Mutations in an antibody Fv against a DUF559 domain-containing protein

Target, DUF559 domain-containing protein from Robiginitomaculaceae: MDRQTKIKLAGKLRRTQSNAEAIFWREVRGRLLAGFKFRRQVPIDKYIADFVCESIKLIVELDGHQHADAEKADMARTDVLKSKGYHVIRFWNHEVYDNLDGVIAEVLRVLEVASNREI

Starting antibody Fv, heavy chain then light chain, each numbered sequentially: VH: EVQLVESGGGLVQPGGSLRLSCAASGFNLGFDFIHWVRQAPGKGLEWVASIFAYRGSTYYADSVKGRFTISADTSKNTAYLQMNSLRAEDTAVYYCARPGRGPNGWRGFAYWGQGTLVTVSS VL: DIQMTQSPSSLSASVGDRVTITCRASQSISSYLAWYQQKPGKAPKLLIYSASTLQSGVPSRFSGSRSGTDFTLTISSLQPEDFATYYCQQYYSPRSTFGEGTKVEIK

The predicted pose of the binder on its target:
Amino acid sequence: MDRQTKIKLAGKLRRTQSNAEAIFWREVRGRLLAGFKFRRQVPIDKYIADFVCESIKLIVELDGHQHADAEKADMARTDVLKSKGYHVIRFWNHEVYDNLDGVIAEVLRVLEVASNREI
Amino acid sequence: EVQLVESGGGLVQPGGSLRLSCAASGFNLGFDFIHWVRQAPGKGLEWVASIFAYRGSTYYADSVKGRFTISADTSKNTAYLQMNSLRAEDTAVYYCARPGRGPNGWRGFAYWGQGTLVTVSS
Amino acid sequence: DIQMTQSPSSLSASVGDRVTITCRASQSISSYLAWYQQKPGKAPKLLIYSASTLQSGVPSRFSGSRSGTDFTLTISSLQPEDFATYYCQQYYSPRSTFGEGTKVEIK
Repeated sequence: MDRQTKIKLAGKLRRTQSNAEAIFWREVRGRLLAGFKFRRQVPIDKYIADFVCESIKLIVELDGHQHADAEKADMARTDVLKSKGYHVIRFWNHEVYDNLDGVIAEVLRVLEVASNREI
Repeated sequence: EVQLVESGGGLVQPGGSLRLSCAASGFNLGFDFIHWVRQAPGKGLEWVASIFAYRGSTYYADSVKGRFTISADTSKNTAYLQMNSLRAEDTAVYYCARPGRGPNGWRGFAYWGQGTLVTVSS
Repeated sequence: DIQMTQSPSSLSASVGDRVTITCRASQSISSYLAWYQQKPGKAPKLLIYSASTLQSGVPSRFSGSRSGTDFTLTISSLQPEDFATYYCQQYYSPRSTFGEGTKVEIK
């Protein structure tokens, strides 16, 4: 991949990731999602987690990865975060754009299960 | 135990109206999708409408858009399908359904009611 | 909307036969595909979700697979209770769509 193509791809990936993260954050910030506190860009071990609900040790990750190698790295990352006691769920960026209702519904289901309460 | 119970079906003349109910138990309807799926006699399954009450989102099949309205009353844990301007082709068993739950992503429609029959005939 | 082309529309098979039913999506739906079994007078029953994941309580003779936009439901050894109609469903889009169905008759 030539340098100019890498630069264009990196810029597109950053914009897509940033926009998806902003959309999701708008839904969960300020305890808006069923009263749970979410934080973003949280350092855990050597990684920066996209969104964390610490009270139930839930991590939500938004992915825009393009390669099989990136998928491998995601699995290794997830294994490390799980070893620290976190439950990790992942959504593609396009799911946040195209099916935000589905993303939010699934996060609510996970929050219900992890908190042992009916929501 | 998750349960969905439809009611409100019956015989109606073309151009008439009916309201179907989907009474949910064992989960909070306000935090899940509810779907309506219909099946005309001897025919296949057709998705009709969906609601995600938490965000107030509704979705409709083109065949019913403008004539049907899906809604929910979370205090009664019940979803509704208001069907107006009914046509003969709307004759079907109407099911409500809910997705399965799990920690990783969407699961198809794991929970279905028993269905309620709507017959549109002169 | 995403069209689901299901085939065959019907088939006849004997107990013990391997049965294969296919669905093709008109565009990529990732693995957001479910398979349902429906018996006369009953609501559909979820068999498989995410293209290949077996729903809890479903016998292991049922399996699903994906190759691109082609999806397959397989019954490895048909049993008398498997007489039913089978449907695929894409749930990639909020505007979900079903295949036309496949009626499986036991000889």

Every structure and every binding outcome described here is computed; none has been measured.

1. The starting design is the first incumbent. In its second heavy-chain CDR, Phe52 lies against target Asp101, Ile104 and Ala105, and Arg55 forms salt bridges with target Glu27 and Asp101. In the third, the backbone of Gly105 hydrogen-bonds to target Glu106. Does a candidate with tyrosine in place of Phe52, aspartate in place of Arg55 and glutamate in place of Gly105 reduce the binder's affinity for the target? Yes, by a large margin, according to the prediction, and the incumbent stays. The model settles on no reliable arrangement, so new contacts cannot be read. Placing acids near the target's own acids probably contributes, though the three mutations are not separated.

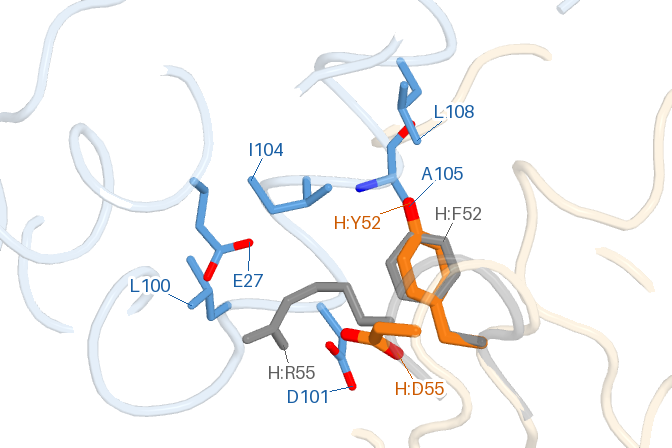
Heavy-chain tyrosine in place of Phe52 and aspartate in place of Arg55, laid onto the earlier pose, with the old side chains gray, the new ones orange and target residues, including Glu27, Asp101 and Ile104, blue. These views use one predicted model apiece and draw its polar contacts as dashes; the text counts only contacts that most of the models share.

2. Predict the outcome, for complex formation with the target, of glutamate in place of heavy-chain Gly26, isoleucine in place of Arg55 and phenylalanine in place of Gly100. Gly26 has no lasting contact, Arg55 pairs with target Glu27 and Asp101, and Gly100 only brushes target Arg109. Complex formation is predicted to be strongly disfavoured, and the incumbent is kept. Again the modelled pose is too uncertain to interpret. Isoleucine carries no charge to answer the two acids, a likely part of the loss, but the other mutations may share it.

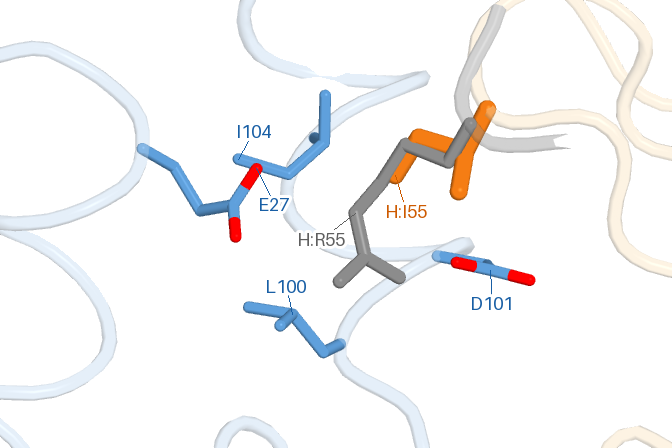
Heavy-chain isoleucine in place of Arg55, near target Glu27, Leu100, Asp101 and Ile104.

3. Heavy-chain Trp106, in the third CDR, rests on target Gly102. Does arginine in place of Trp106 help or hurt? It helps, by prediction, and this candidate becomes the incumbent. Arg106 now forms a salt bridge with target Glu95 and lies along target Glu106. As this is the only mutation, the gain belongs to it, and the likely reason is a positive charge set among acidic residues.

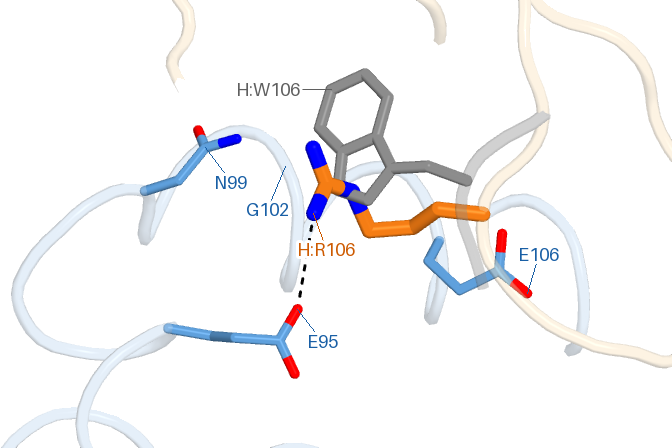
Heavy-chain arginine in place of Trp106, near target Glu95, Asn99, Gly102 and Glu106.

4. Heavy-chain Tyr54 hydrogen-bonds to the backbone of target Leu32 and Ala34 and covers Leu33, Ile104 and Leu108, while Ser57 and Tyr59 each hydrogen-bond to target Asp101. Would you expect glycine in place of Tyr54, tryptophan in place of Ser57 and alanine in place of Tyr59 to destabilise the binder–target complex? Yes, the complex is likely to be heavily destabilised, so the incumbent remains. No dependable pose emerges. Glycine and alanine cannot make the side-chain hydrogen bonds they replace, which probably matters, but the shares are unknown.

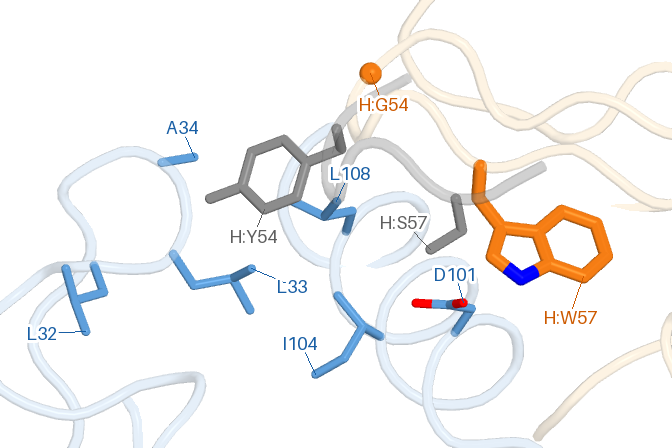
Heavy-chain glycine in place of Tyr54 and tryptophan in place of Ser57, near target Leu32, Leu33, Ala34, Asp101, Ile104 and Leu108.

5. Describe how the candidate with serine in place of heavy-chain Phe52 binds the target compared with the incumbent, in which Phe52 covers target Asp101, Ile104, Ala105 and Leu108. It is predicted to bind far more weakly, and the incumbent holds. Ser52 reaches only Asp101. A few neighbouring contacts appear, such as Tyr59 against Asp101, without making up the difference. This is a single mutation, so the loss is its own: a small polar side chain probably cannot replace a large greasy one here.

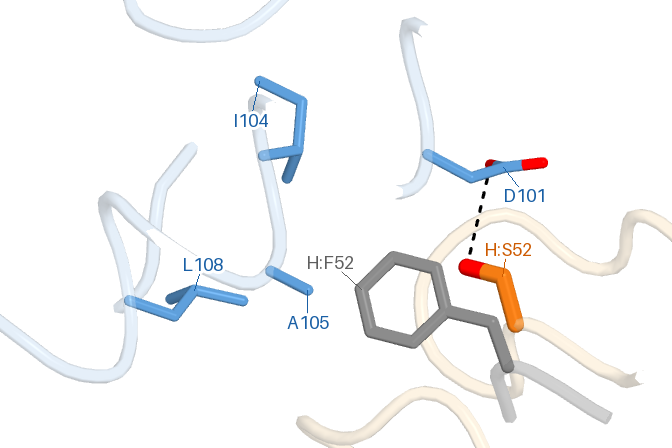
Heavy-chain serine in place of Phe52, near target Asp101, Ile104, Ala105 and Leu108.

6. Compare the incumbent with a candidate carrying isoleucine in place of heavy-chain Phe31, isoleucine in place of Phe33 and tryptophan in place of Gly102: which binds the target more tightly? In the incumbent, Phe31 sits on target Leu108, Phe33 sits on Asp101 and Ala105, and Gly102 grazes Glu106. The candidate does, by prediction, and it becomes the incumbent. Ile31 touches Leu108, Glu112 and Ile119; Ile33 keeps its predecessor's contacts; Trp102 covers His87, Val110 and Val113. Arg101 loses its salt bridge with Glu112. Added nonpolar contact is a plausible reason, but no single mutation can be credited.

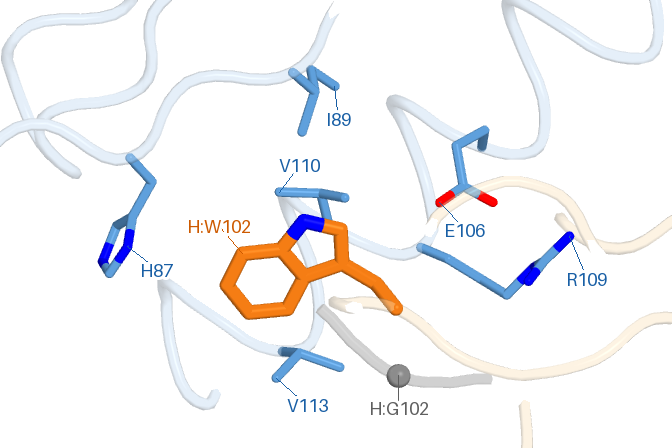
Heavy-chain tryptophan in place of Gly102, near target His87, Ile89, Glu106, Arg109, Val110 and Val113.

7. Heavy-chain Ile31 touches target Leu108, Glu112 and Ile119. Does tyrosine in place of Ile31 reduce the binder's affinity for the target? Yes, it is predicted to reduce it, and the incumbent stays. Tyr31 keeps only Leu108, and nearby Asn28 loses its hydrogen bond to the backbone of Ile119. The bulkier, more polar side chain seems to fit this spot less well.

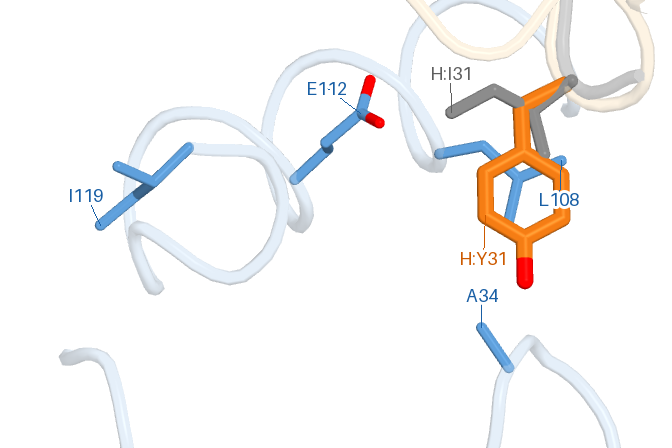
Heavy-chain tyrosine in place of Ile31, near target Ala34, Leu108, Glu112 and Ile119.

8. Predict the outcome of glutamine in place of heavy-chain Arg55 on complex formation with the target. Arg55 bridges target Glu27 and Asp101 and lies against Leu100 and Ile104. Complex formation is predicted to be disfavoured, and the incumbent is retained. Gln55 hydrogen-bonds to the backbone of Asp101 and still meets Ile104, but both salt bridges are gone. Glutamine is polar yet uncharged, which probably explains the loss.

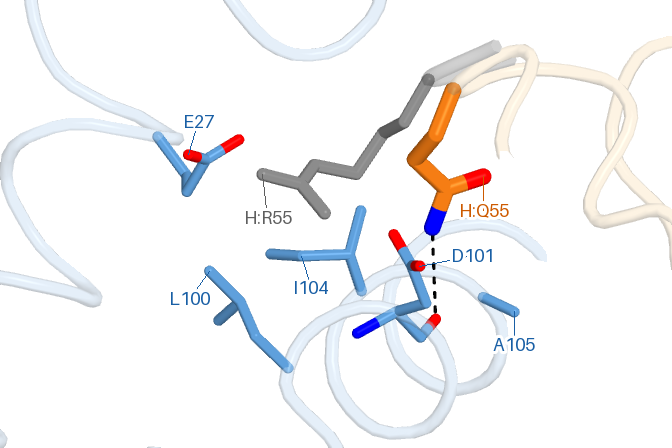
Heavy-chain glutamine in place of Arg55, near target Glu27, Leu100, Asp101, Ile104 and Ala105.

9. In the third heavy-chain CDR, Gly100 makes no lasting contact, Trp102 covers target His87, Val110 and Val113, and Arg106 pairs with target Glu95. Do valine in place of Gly100, arginine in place of Trp102 and histidine in place of Arg106 help or hurt? Neither, by prediction; the two look about equal, and the incumbent is not replaced. Val100 and His106 have no lasting contact, and Arg102 merely grazes Glu106. New hydrogen bonds from Asn28 to Glu112 and from the backbone of Arg101 to Arg109 may compensate, but the contacts do not settle why so much can be lost at no visible cost.

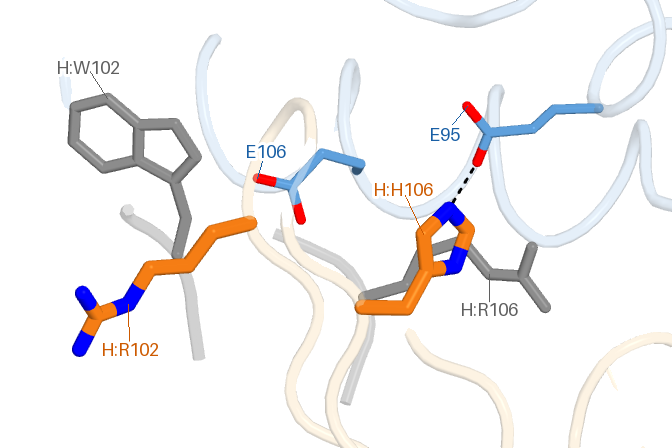
Heavy-chain arginine in place of Trp102 and histidine in place of Arg106, with the old binder laid onto the new pose, near target Glu95 and Glu106.

10. Would you expect glutamate in place of heavy-chain Asp32 and tryptophan in place of Pro99 to destabilise the binder–target complex? Asp32 forms a salt bridge with target Arg109, and Pro99 has no lasting contact. No, complex stability likely stays about the same, and the incumbent stands. Glu32 keeps the salt bridge, as its matching negative charge would suggest, and Trp99 still touches nothing steadily.

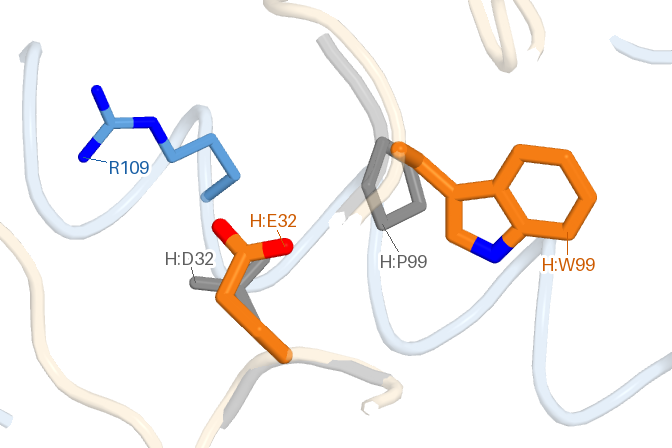
Heavy-chain glutamate in place of Asp32 and tryptophan in place of Pro99, near target Arg109.

11. Describe how a candidate with arginine in place of heavy-chain Gly30 and arginine in place of light-chain Ser30 binds the target compared with the incumbent. Gly30 has no lasting contact, and Ser30 only skims target Trp92 and His94. It is predicted to bind more tightly, and it becomes the incumbent. Heavy-chain Arg30 hydrogen-bonds to the backbone of Ile119; light-chain Arg30 hydrogen-bonds to His94 and lies against it. Asp32 loses its salt bridge with Arg109. Longer polar side chains probably reach partners the small ones could not, but the two mutations are not told apart.

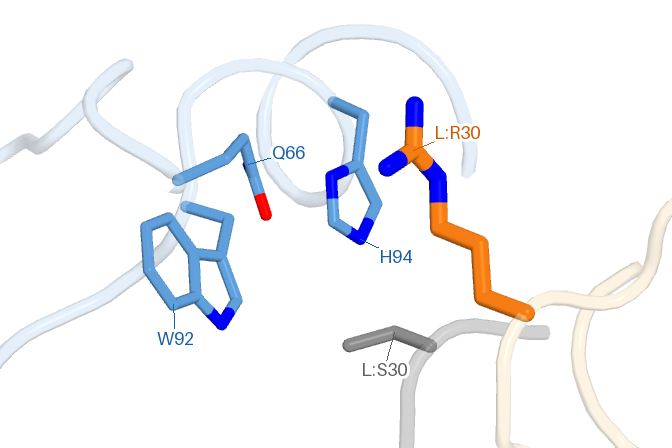
Light-chain arginine in place of Ser30, near target Gln66, Trp92 and His94.

12. Compare the incumbent with a candidate carrying leucine in place of heavy-chain Ile33 and tryptophan in place of light-chain Tyr92: which binds the target more tightly? Ile33 sits on target Asp101 and Ala105, while Tyr92 hydrogen-bonds to target Asp98. Neither; they are predicted to be about equivalent, and the incumbent stays. Leu33 makes only light contact, and Trp92 gives up the hydrogen bond but lies against His94 and Asp98. Both replacements resemble the originals, being greasy and aromatic respectively, which may be why little changes.

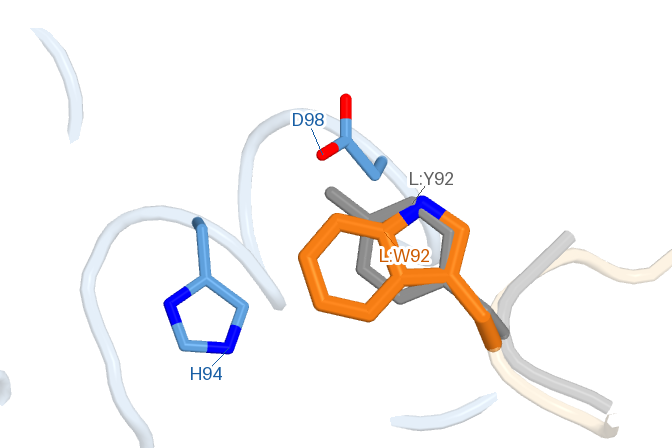
Light-chain tryptophan in place of Tyr92, near target His94 and Asp98.

13. Do threonine in place of heavy-chain Ile31 and threonine in place of Phe52 reduce the binder's affinity for the target? Ile31 touches target Leu108, Glu112 and Ile119; Phe52 covers Asp101, Ile104, Ala105 and Leu108. Yes, the predicted reduction is large, and the incumbent is unchanged. Thr31 retains Leu108 and Ile119 and hydrogen-bonds to Glu112, whereas Thr52 keeps only Asp101. The lost greasy cover at position 52 is the likelier cause, in line with the serine result, though the pair is not separated.

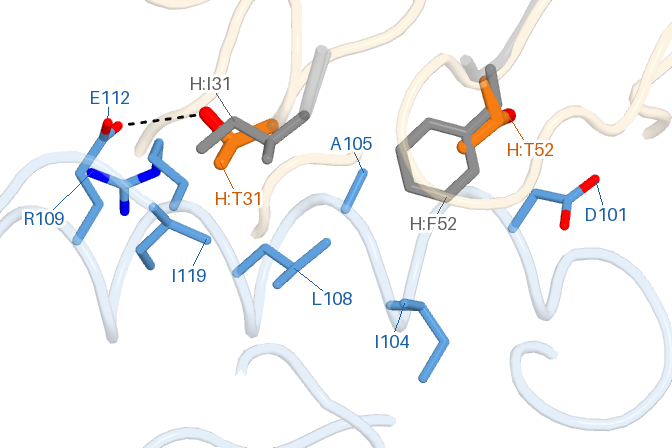
Heavy-chain threonine in place of Ile31 and of Phe52, near target Asp101, Ile104, Ala105, Leu108, Arg109, Glu112 and Ile119.

14. Predict the outcome, for complex formation with the target, of lysine in place of heavy-chain Ile31, glutamine in place of heavy-chain Ser57 and valine in place of light-chain Arg30. Ile31 touches target Leu108, Glu112 and Ile119, Ser57 hydrogen-bonds to Asp101, and Arg30 hydrogen-bonds to His94. Complex formation is predicted to be strongly disfavoured, and the incumbent stays. Lys31 keeps only Leu108, Gln57 touches Asp101 without the hydrogen bond, and Val30 scarcely meets His94. Lost polar contacts probably contribute, in shares this candidate cannot reveal.

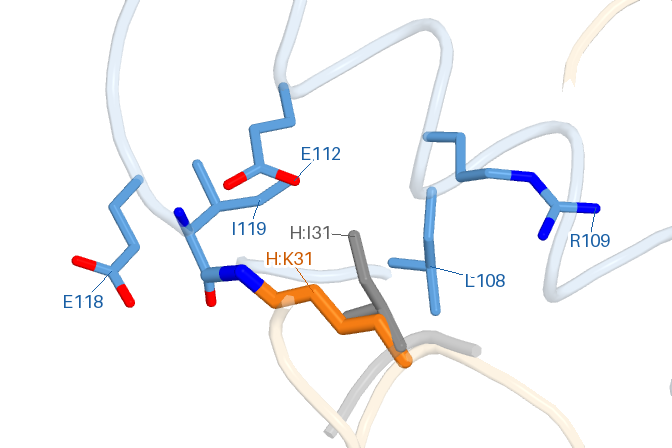
Heavy-chain lysine in place of Ile31, from the triple mutant, near target Leu108, Arg109, Glu112, Glu118 and Ile119.

15. Does lysine in place of heavy-chain Ile31, this time alone, help or hurt? The isoleucine it replaces touches target Leu108, Glu112 and Ile119. It hurts, by prediction, though less severely than the triple mutant, and the incumbent remains. Lys31 gains a salt bridge with Glu112 and keeps Ile119 but leaves Leu108, while Asn28 loses its hydrogen bond to Glu112. The new charge pair apparently does not repay the lost greasy contact.

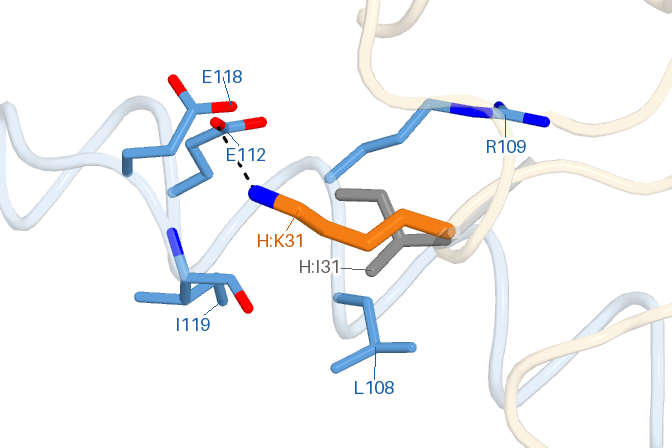
Heavy-chain lysine in place of Ile31, as a single mutation, near target Leu108, Arg109, Glu112, Glu118 and Ile119.

16. Would you expect asparagine in place of heavy-chain Tyr54, serine in place of Arg55 and tryptophan in place of Tyr59 to destabilise the binder–target complex? Tyr54 holds the backbone of target Leu32 and Ala34, Arg55 pairs with Glu27 and Asp101, and Tyr59 hydrogen-bonds to Asp101. Yes, the complex is likely destabilised, and the incumbent stays. The modelled pose shifts: Asn54 barely reaches Ile104 and Leu108, Ser55 hydrogen-bonds to Asp101, and Trp59 lies against Asp101. Losing the arginine's charge is a probable factor, but not an isolated one.

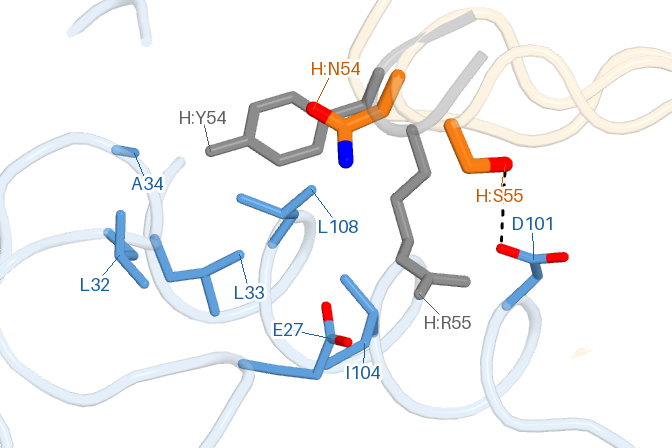
Heavy-chain asparagine in place of Tyr54 and serine in place of Arg55, near target Glu27, Leu32, Leu33, Ala34, Asp101, Ile104 and Leu108.

17. Describe how a candidate with histidine in place of heavy-chain Phe52, lysine in place of Arg55 and serine in place of Arg106 binds the target compared with the incumbent. Phe52 covers target Asp101, Ile104, Ala105 and Leu108, Arg55 pairs with Glu27 and Asp101, and Arg106 pairs with Glu95. It is predicted to bind far more weakly, so the incumbent stands. His52 keeps Ile104 and Ala105, Lys55 keeps Glu27 but not the Asp101 bridge, and Ser106 touches nothing steadily. Weakened greasy and charged contacts together probably account for this, without a clear main culprit.

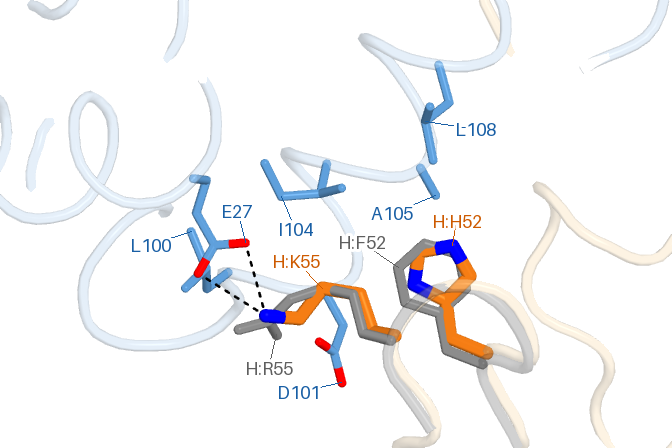
Heavy-chain histidine in place of Phe52 and lysine in place of Arg55, near target Glu27, Leu100, Asp101, Ile104, Ala105 and Leu108.

The best design overall is the candidate from paragraph 11, predicted to bind far better than the start. It carries heavy-chain Arg30, Ile31, Ile33, Trp102 and Arg106, and light-chain Arg30: VH: EVQLVESGGGLVQPGGSLRLSCAASGFNLRIDIIHWVRQAPGKGLEWVASIFAYRGSTYYADSVKGRFTISADTSKNTAYLQMNSLRAEDTAVYYCARPGRWPNGRRGFAYWGQGTLVTVSS VL: DIQMTQSPSSLSASVGDRVTITCRASQSIRSYLAWYQQKPGKAPKLLIYSASTLQSGVPSRFSGSRSGTDFTLTISSLQPEDFATYYCQQYYSPRSTFGEGTKVEIK

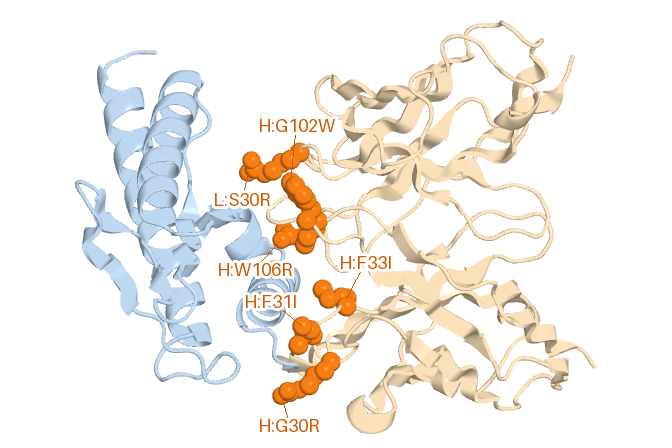
The whole final complex, with the target pale blue, the binder pale orange and the side chains that differ from the start shown as orange spheres.

What does this target want from a binder? The predictions favor a large, greasy aromatic at heavy-chain position 52, against target Ile104, Ala105 and Leu108; serine alone is very costly, and every other replacement sits in a losing group. They favor arginine at heavy-chain 55, facing Glu27 and Asp101: uncharged glutamine alone does worse, and aspartate, isoleucine, serine and lysine all appear in losing combinations. At heavy-chain 31, isoleucine outdoes tyrosine and lysine, each tested alone.

Tyr54, Ser57 and Tyr59 on the heavy chain are best left as hydrogen-bonding residues, though their changes were never tested singly. Arginine at heavy-chain 106 improves on tryptophan, yet a group that removes it can break even, so it looks helpful rather than essential. Arginines at position 30 of both chains help as a pair. Heavy-chain 32 appears to accept either acid, and heavy-chain 33 and light-chain 92 seem to tolerate close relatives.

Avoid small or polar side chains at heavy-chain 52, loss of positive charge at 55, and, more tentatively, acids facing the target's own acidic residues.